A phenylalanine in a loop gives this site its character: a broad, greasy aromatic ring surrounded by charged and polar residues, with a strand running close by. It belongs to the target, the tRNA threonylcarbamoyladenosine biosynthesis protein TsaE from Dadabacteria bacterium, and the binder is a small designed protein of 88 residues. Structures and binding outcomes here are all computed; none has been measured.

Target sequence: MEHGFLLEVGKPEETMLCGEIMGKLIPRGSIVGLTGDLGAGKTVFAKGLARGLGIEEEPNSPTFVIMSCYEGSVPLFHFDVYRLSGGAEFEDTGYEEFFYGDGISVVEWADKIRDVLPANAVIIDIQSPPQGAEESRTIKVTGEGQWLLSFKNTAEQALLASKR

Starting binder sequence: MSRYRILYRRLREELRRQMPRADSPRKRKALRAALDDVDASERDGDVSVIRDLLDALRRARSSVLVRVEGDGHSALIRIRAADLLADV

Predicted starting complex, target first:
Amino acid sequence: MEHGFLLEVGKPEETMLCGEIMGKLIPRGSIVGLTGDLGAGKTVFAKGLARGLGIEEEPNSPTFVIMSCYEGSVPLFHFDVYRLSGGAEFEDTGYEEFFYGDGISVVEWADKIRDVLPANAVIIDIQSPPQGAEESRTIKVTGEGQWLLSFKNTAEQALLASKR
Amino acid sequence: MSRYRILYRRLREELRRQMPRADSPRKRKALRAALDDVDASERDGDVSVIRDLLDALRRARSSVLVRVEGDGHSALIRIRAADLLADV
């Protein structure tokens, strides 16, 4: 990994807080790929991201909905590609309009379309630690750009305050 | 009259509108299957799909991209809130 860091969270509210902080700092046109097992917190992070972008509705969609467009100060394009077989099927989404526009794209289950993700996508991998508390998660952040260092510093400070 | 009758009609109209614009026989087959499924859903009184689509469009307030499938074929279609939820 060229650039990366790890955040430790102890409860879902902290996962959402990380997402919210990212939404306030993330540049227009960014793409966020969320990976991790079912129940790891991908949707919780995405809801936080929406809040940070000023979107009052929480992302949530039926299984047959692959992408929803949310209006806010910056548009949010929420993809959930769990049902897709892979990148070939994803090409029919018209994703280029969203990935290469001025909104924010967040992709749950992004590893299913890894071959389509641009190299500058921010990857958020959420995992249960092997011997952590039941609600503990590690959030591995991989990406580039000065804003991501600001995100790291802000999130670390906020998580320290939350644990007190 | 079913409270979903207008939504079913508009959904069928949108699927029919997209069919001649489909860029492959595979997409046209998936759209035909989706039309058949919509007709069956309304005929059978199974409102779960149309209700969930309505909820998704209300939350997004703009558009959603839905996966339609049939007979091993699939296609993705965009459904705009303005097209289905116009107040008439």

The phenylalanine is the target's F64. In the starting model, four binder residues pack against it: V49, D52 and L53 from helix 3, and V66 from strand 1. Strand 1 also pairs, backbone to backbone, with the target's stretch from F64 to C69, through the binder's S63, L65 and R67. Around this core lie pairs of opposite charge: the binder's R61 with the target's E57, R67 with E89, E69 with R83, and R78 with E97. On strand 2, the binder's L76 packs on the target's D92 and T93.

Each candidate below carries one mutation and is compared with the parent, the best design so far. A mutation is carried forward only if the candidate is predicted to bind better.

## Candidate 1: R61S

Once R61S is introduced, the binder becomes, by prediction, neither tighter nor weaker. The parent stays as it was. R61 sits in the loop before strand 1 and forms a salt bridge with the target's E57. S61 gives that up, but its backbone hydrogen-bonds with C69's, its side chain hydrogen-bonds to E71's backbone, and it packs on E71. The new polar contacts may roughly repay the lost charge pair.

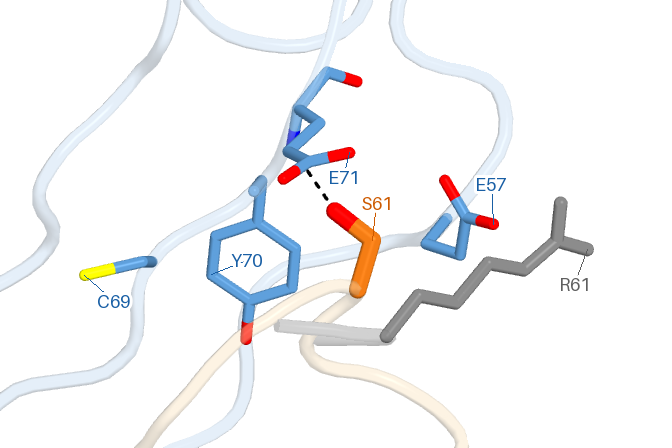
R61S in close-up, with the old side chain gray, the new one orange, and the target's E57, C69, Y70 and E71 blue. Here and below, any dashes link polar atoms that lie close in one sampled model; the text goes by what most predictions agree on, which may be fewer bonds.

## Candidate 2: A60M

Here is the prediction for the A60M candidate: it binds the target far worse. The parent is kept. A60 is near the end of helix 3, where its small side chain only grazes the target's S68, C69, Y70 and E71. The model gives no reliable placement for M60, so its new contacts cannot be read. A likely reason is size: methionine is much larger than alanine, and there may be no room for it.

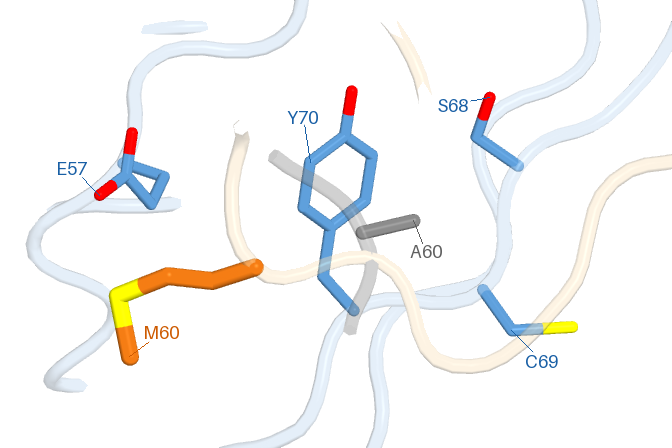
A60M laid onto the parent's pose, near the target's E57, S68, C69 and Y70.

## Candidate 3: V66L

Computed V66L against the parent: the predicted outcome is negative for binding. The mutation is dropped. V66, on strand 1, packs on the target's F64. Leucine is just as greasy and slightly larger, so lost hydrophobicity is not the explanation. The extra bulk may fit poorly, but L66 has no dependable modelled position, and the contacts cannot settle the matter.

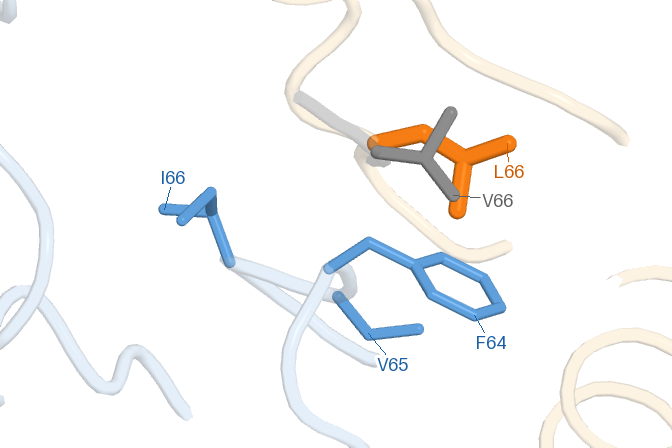
V66L in close-up, with the target's F64, V65 and I66.

## Candidate 4: R59Q

R59Q is predicted to push binding downward, and the parent remains in place. R59, on helix 3, makes only light contact with the target's E57, E58, N60 and Y70. Glutamine is polar but uncharged, so it loses the arginine's attraction to the two acidic residues. That could contribute, though Q59 is not placed with confidence and the contacts do not show the cause.

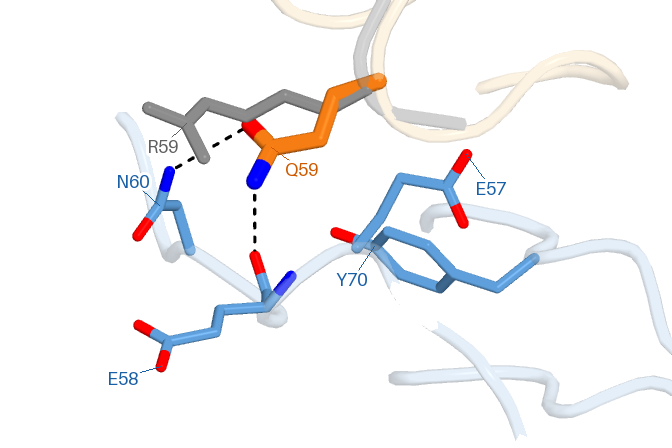
R59Q in close-up, with the target's E57, E58, N60 and Y70.

## Candidate 5: R59G

Once R59G is introduced, the binder becomes neither a tighter nor a weaker binder, as far as the computation can tell. The parent stands. Glycine removes the whole side chain, leaving a faint contact with E57. Elsewhere, the backbone of the binder's A60 now hydrogen-bonds with that of E71, and R61 hydrogen-bonds to N60 and S68, while V49 loses its packing on F64 and D52 its packing on P62. These gains and losses may offset each other. Since glycine lacks the positive charge too, charge loss alone cannot explain the poorer prediction for R59Q.

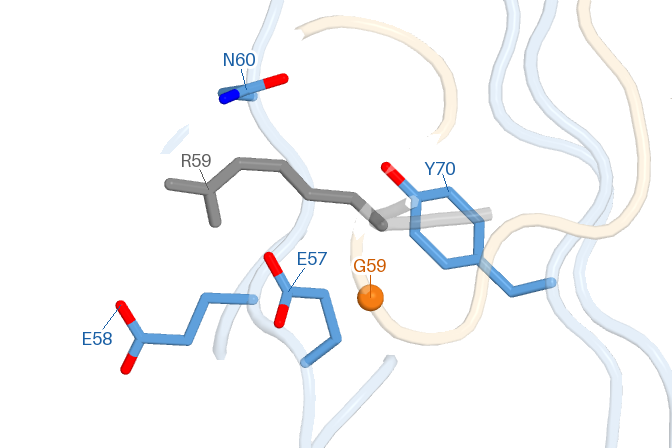
R59G in close-up, with the target's E57, E58, N60 and Y70.

## Candidate 6: E69P

Here is the prediction for the E69P candidate: it binds the target far worse. The parent is retained. E69 lies on strand 1 and forms a salt bridge with the target's R83. Proline has no charge to offer R83, and it lacks the backbone N–H that strands use for hydrogen bonding, so it probably harms both the contact and the strand. P69 has no trustworthy modelled pose, and this one candidate cannot separate the two effects.

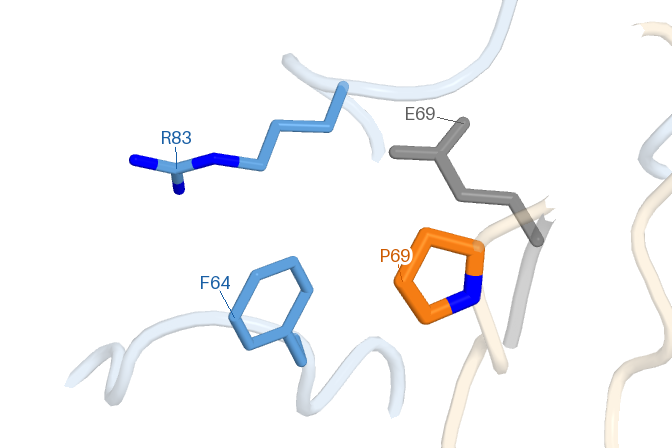
E69P in close-up, with the target's F64 and R83.

## Candidate 7: A60E

Computed A60E against the parent: the predicted outcome is negative for binding. Alanine stays. This is the helix 3 position that lightly touches S68, C69, Y70 and E71. Glutamate is again larger than alanine, and it brings a negative charge near the target's own E71. Size, charge or both may be at fault; the placement of E60 is too uncertain to say.

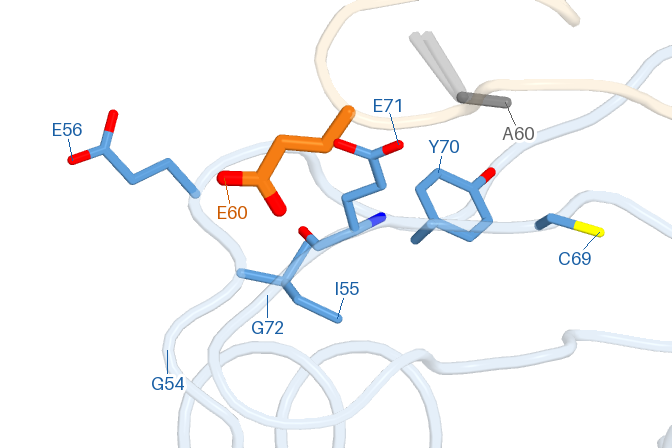
A60E laid onto the parent's pose, near the target's G54, I55, E56, C69, Y70, E71 and G72.

## Candidate 8: A60I

A60I is predicted to push binding sharply downward, and the parent is unchanged. Isoleucine is greasy and uncharged, so like-charge repulsion cannot be the reason here. What it shares with methionine and glutamate is being bigger than alanine, which suggests a position with little spare room. As with those two, the new side chain has no confident pose.

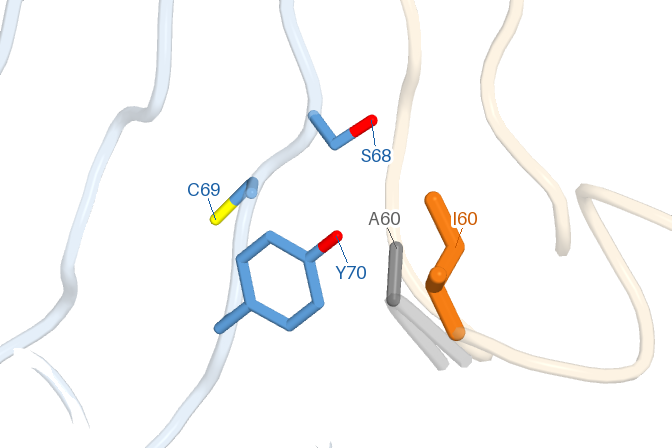
A60I in close-up, with the target's S68, C69 and Y70.

## Candidate 9: V49F

Once V49F is introduced, the binder becomes a tighter binder, by prediction. The mutation is carried forward, and the parent now has F49. Position 49 is on helix 3, and both the old valine and the new phenylalanine pack on the target's F64. The partner is the same, but phenylalanine offers a larger, aromatic surface to the ring, which probably accounts for the gain.

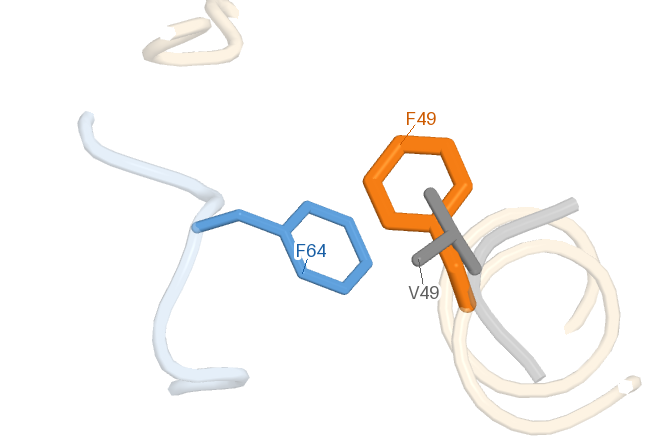
V49F in close-up, with the target's F64.

## Candidate 10: S63F

Here is the prediction for the S63F candidate: it binds the target better. F63 joins F49 in the parent. Position 63 opens strand 1, and its backbone hydrogen bond with C69 survives the change. The small, polar serine made no other listed contact; phenylalanine packs on M67, C69 and F98. Burying greasy surface there is the likely benefit. The binder's D55 also gains a hydrogen bond to N60.

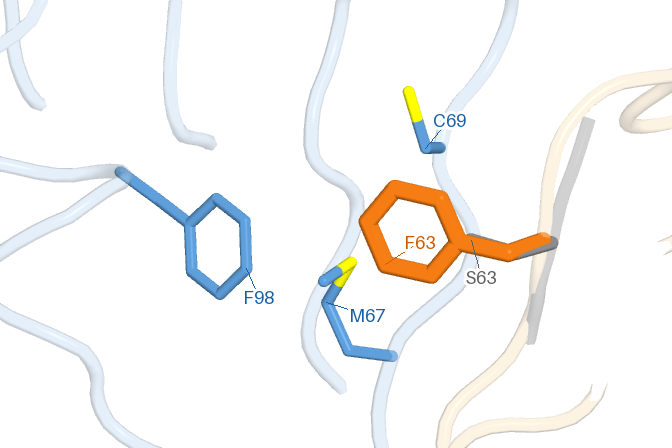
S63F in close-up, with the target's M67, C69 and F98.

## Candidate 11: I6T

Computed I6T against the parent: the predicted outcome is flat for binding. The parent keeps I6. This residue is on helix 1 and has no steady contact with the target, either as isoleucine or as threonine. With no contact to gain or lose, a neutral result is unsurprising.

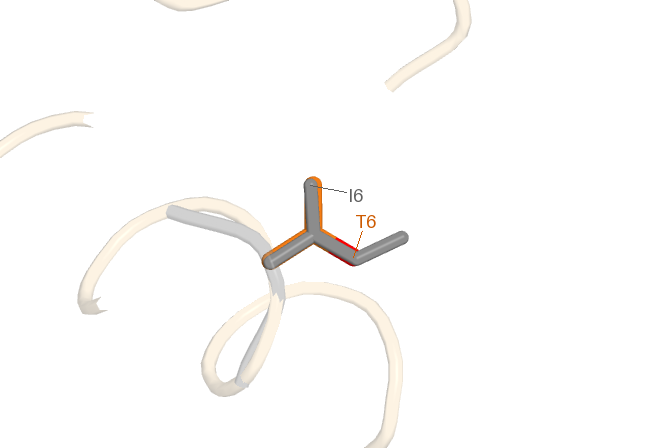
I6T in close-up, with no target residue near enough to be drawn.

## Candidate 12: R78I

R78I is predicted to push binding downward, so it is not carried forward. R78, on strand 2, forms a salt bridge with the target's E97. Isoleucine has no charge and makes no steady contact there, and losing the charge pair is the likely reason. Elsewhere D52 gains packing on P62, while D55 loses its hydrogen bond to N60.

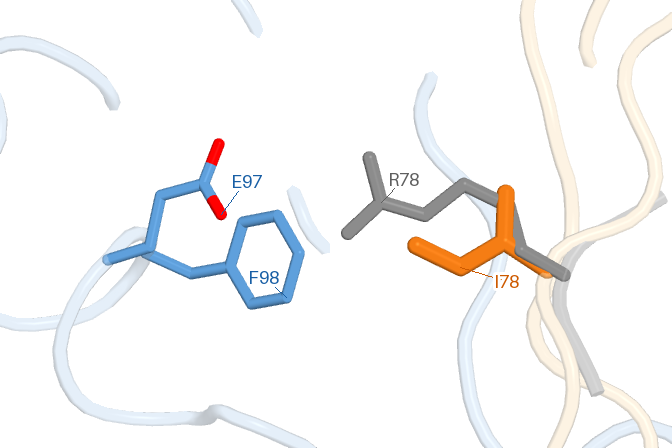
R78I in close-up, with the target's E97 and F98.

## Candidate 13: L76I

Once L76I is introduced, the binder becomes a tighter binder, by prediction. I76 joins F49 and F63 in the parent. On strand 2, leucine and isoleucine both pack on D92 and T93, and they match in size and greasiness. Elsewhere, D52 gains packing on P62, but D55 loses its bond to N60, A60 its packing on Y70, and V66 its packing on F64. The contacts do not explain the improvement.

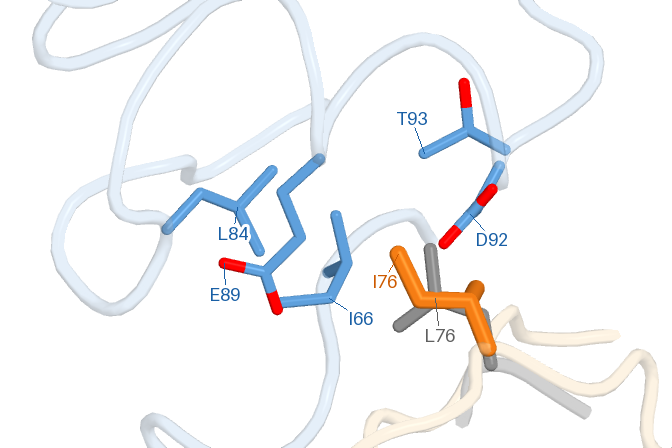
L76I in close-up, with the target's I66, L84, E89, D92 and T93.

## Candidate 14: R61Y

Here is the prediction for the R61Y candidate: it binds the target worse. The parent keeps R61, which packs on E57 and forms a salt bridge with it. Y61 loses that bridge, gains a backbone hydrogen bond with C69, and packs on Y70 and E71. Meanwhile the neighboring S62 loses its packing on C69 and E71. R61S also lost the bridge without a predicted penalty, so tyrosine's bulk, perhaps by displacing S62, is a more likely cause.

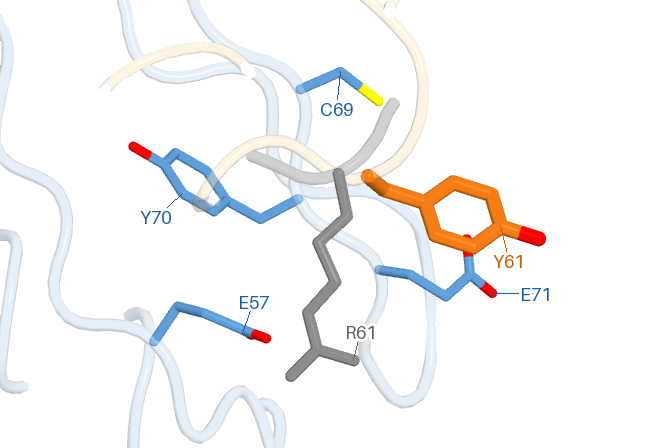
R61Y in close-up, with the target's E57, C69, Y70 and E71.

## Candidate 15: F63L

Computed F63L against the parent: the predicted outcome is flat for binding. F63 stays. Leucine still packs on M67 and F98 and keeps the backbone bond with C69, though it loses the packing on C69. Both side chains are large and greasy, which may be what matters here, more than an aromatic ring.

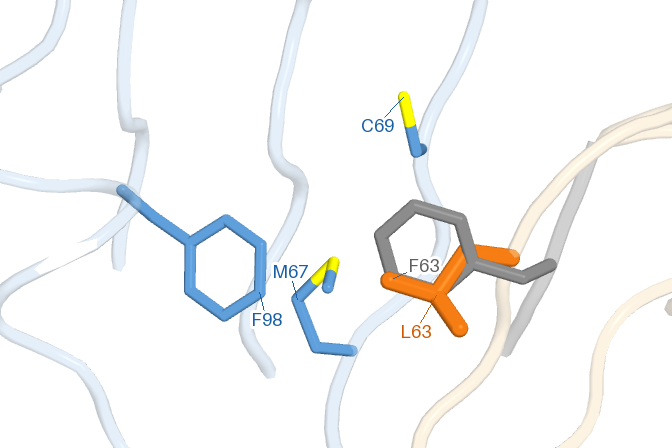
F63L in close-up, with the target's M67, C69 and F98.

## Candidate 16: K27R

K27R is predicted to push binding nowhere, and K27 is kept. On helix 2, K27 packs on the target's D92 and forms a salt bridge with it. Arginine keeps the positive charge and the bridge, though not the packing, which fits a neutral result.

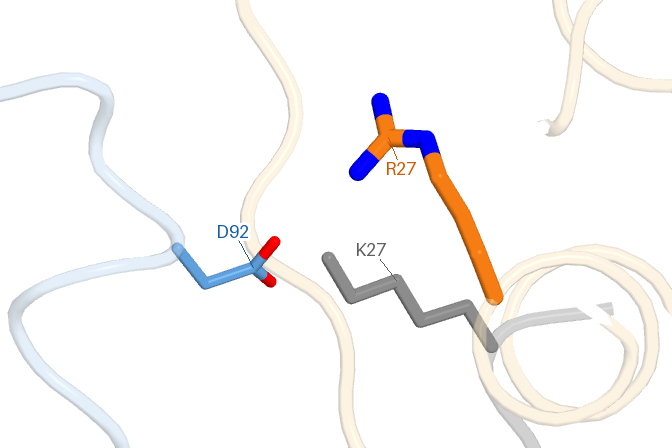
K27R in close-up, with the target's D92.

## The best design

The best design is the starting binder with V49F, S63F and L76I, and it is predicted to bind far better than the start.

Final binder sequence: MSRYRILYRRLREELRRQMPRADSPRKRKALRAALDDVDASERDGDVSFIRDLLDALRRARSFVLVRVEGDGHSAIIRIRAADLLADV

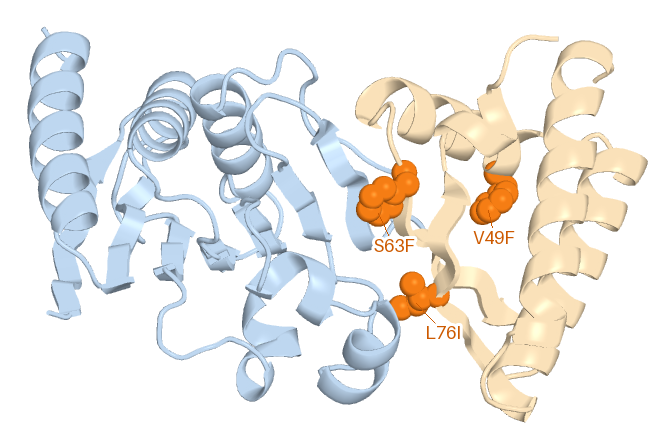
The whole final complex, with the target pale blue, the binder pale orange, and the side chains that differ from the start shown as orange spheres.

## What this target wants from a binder

The predictions favor greasy surface against the target's F64. Position 49 does better with phenylalanine than with valine, but bulk is not welcome everywhere, since V66L is predicted to be worse. Position 63 favors a large hydrophobic side chain over M67 and F98, with phenylalanine and leucine about equal. Position 76 favors isoleucine over leucine, for reasons the contacts leave open.

Charge should answer charge. A positive residue at 78 suits E97, and lysine or arginine at 27 serves D92 equally well. At 61 the salt bridge to E57 seems replaceable by a small polar residue, but not by tyrosine. Position 59 tolerates glycine but not glutamine, with no clear rule behind it.

Two things are best avoided: anything larger than alanine at position 60, where all three replacements tried are predicted to weaken binding, and proline at position 69, in the strand that pairs with the target.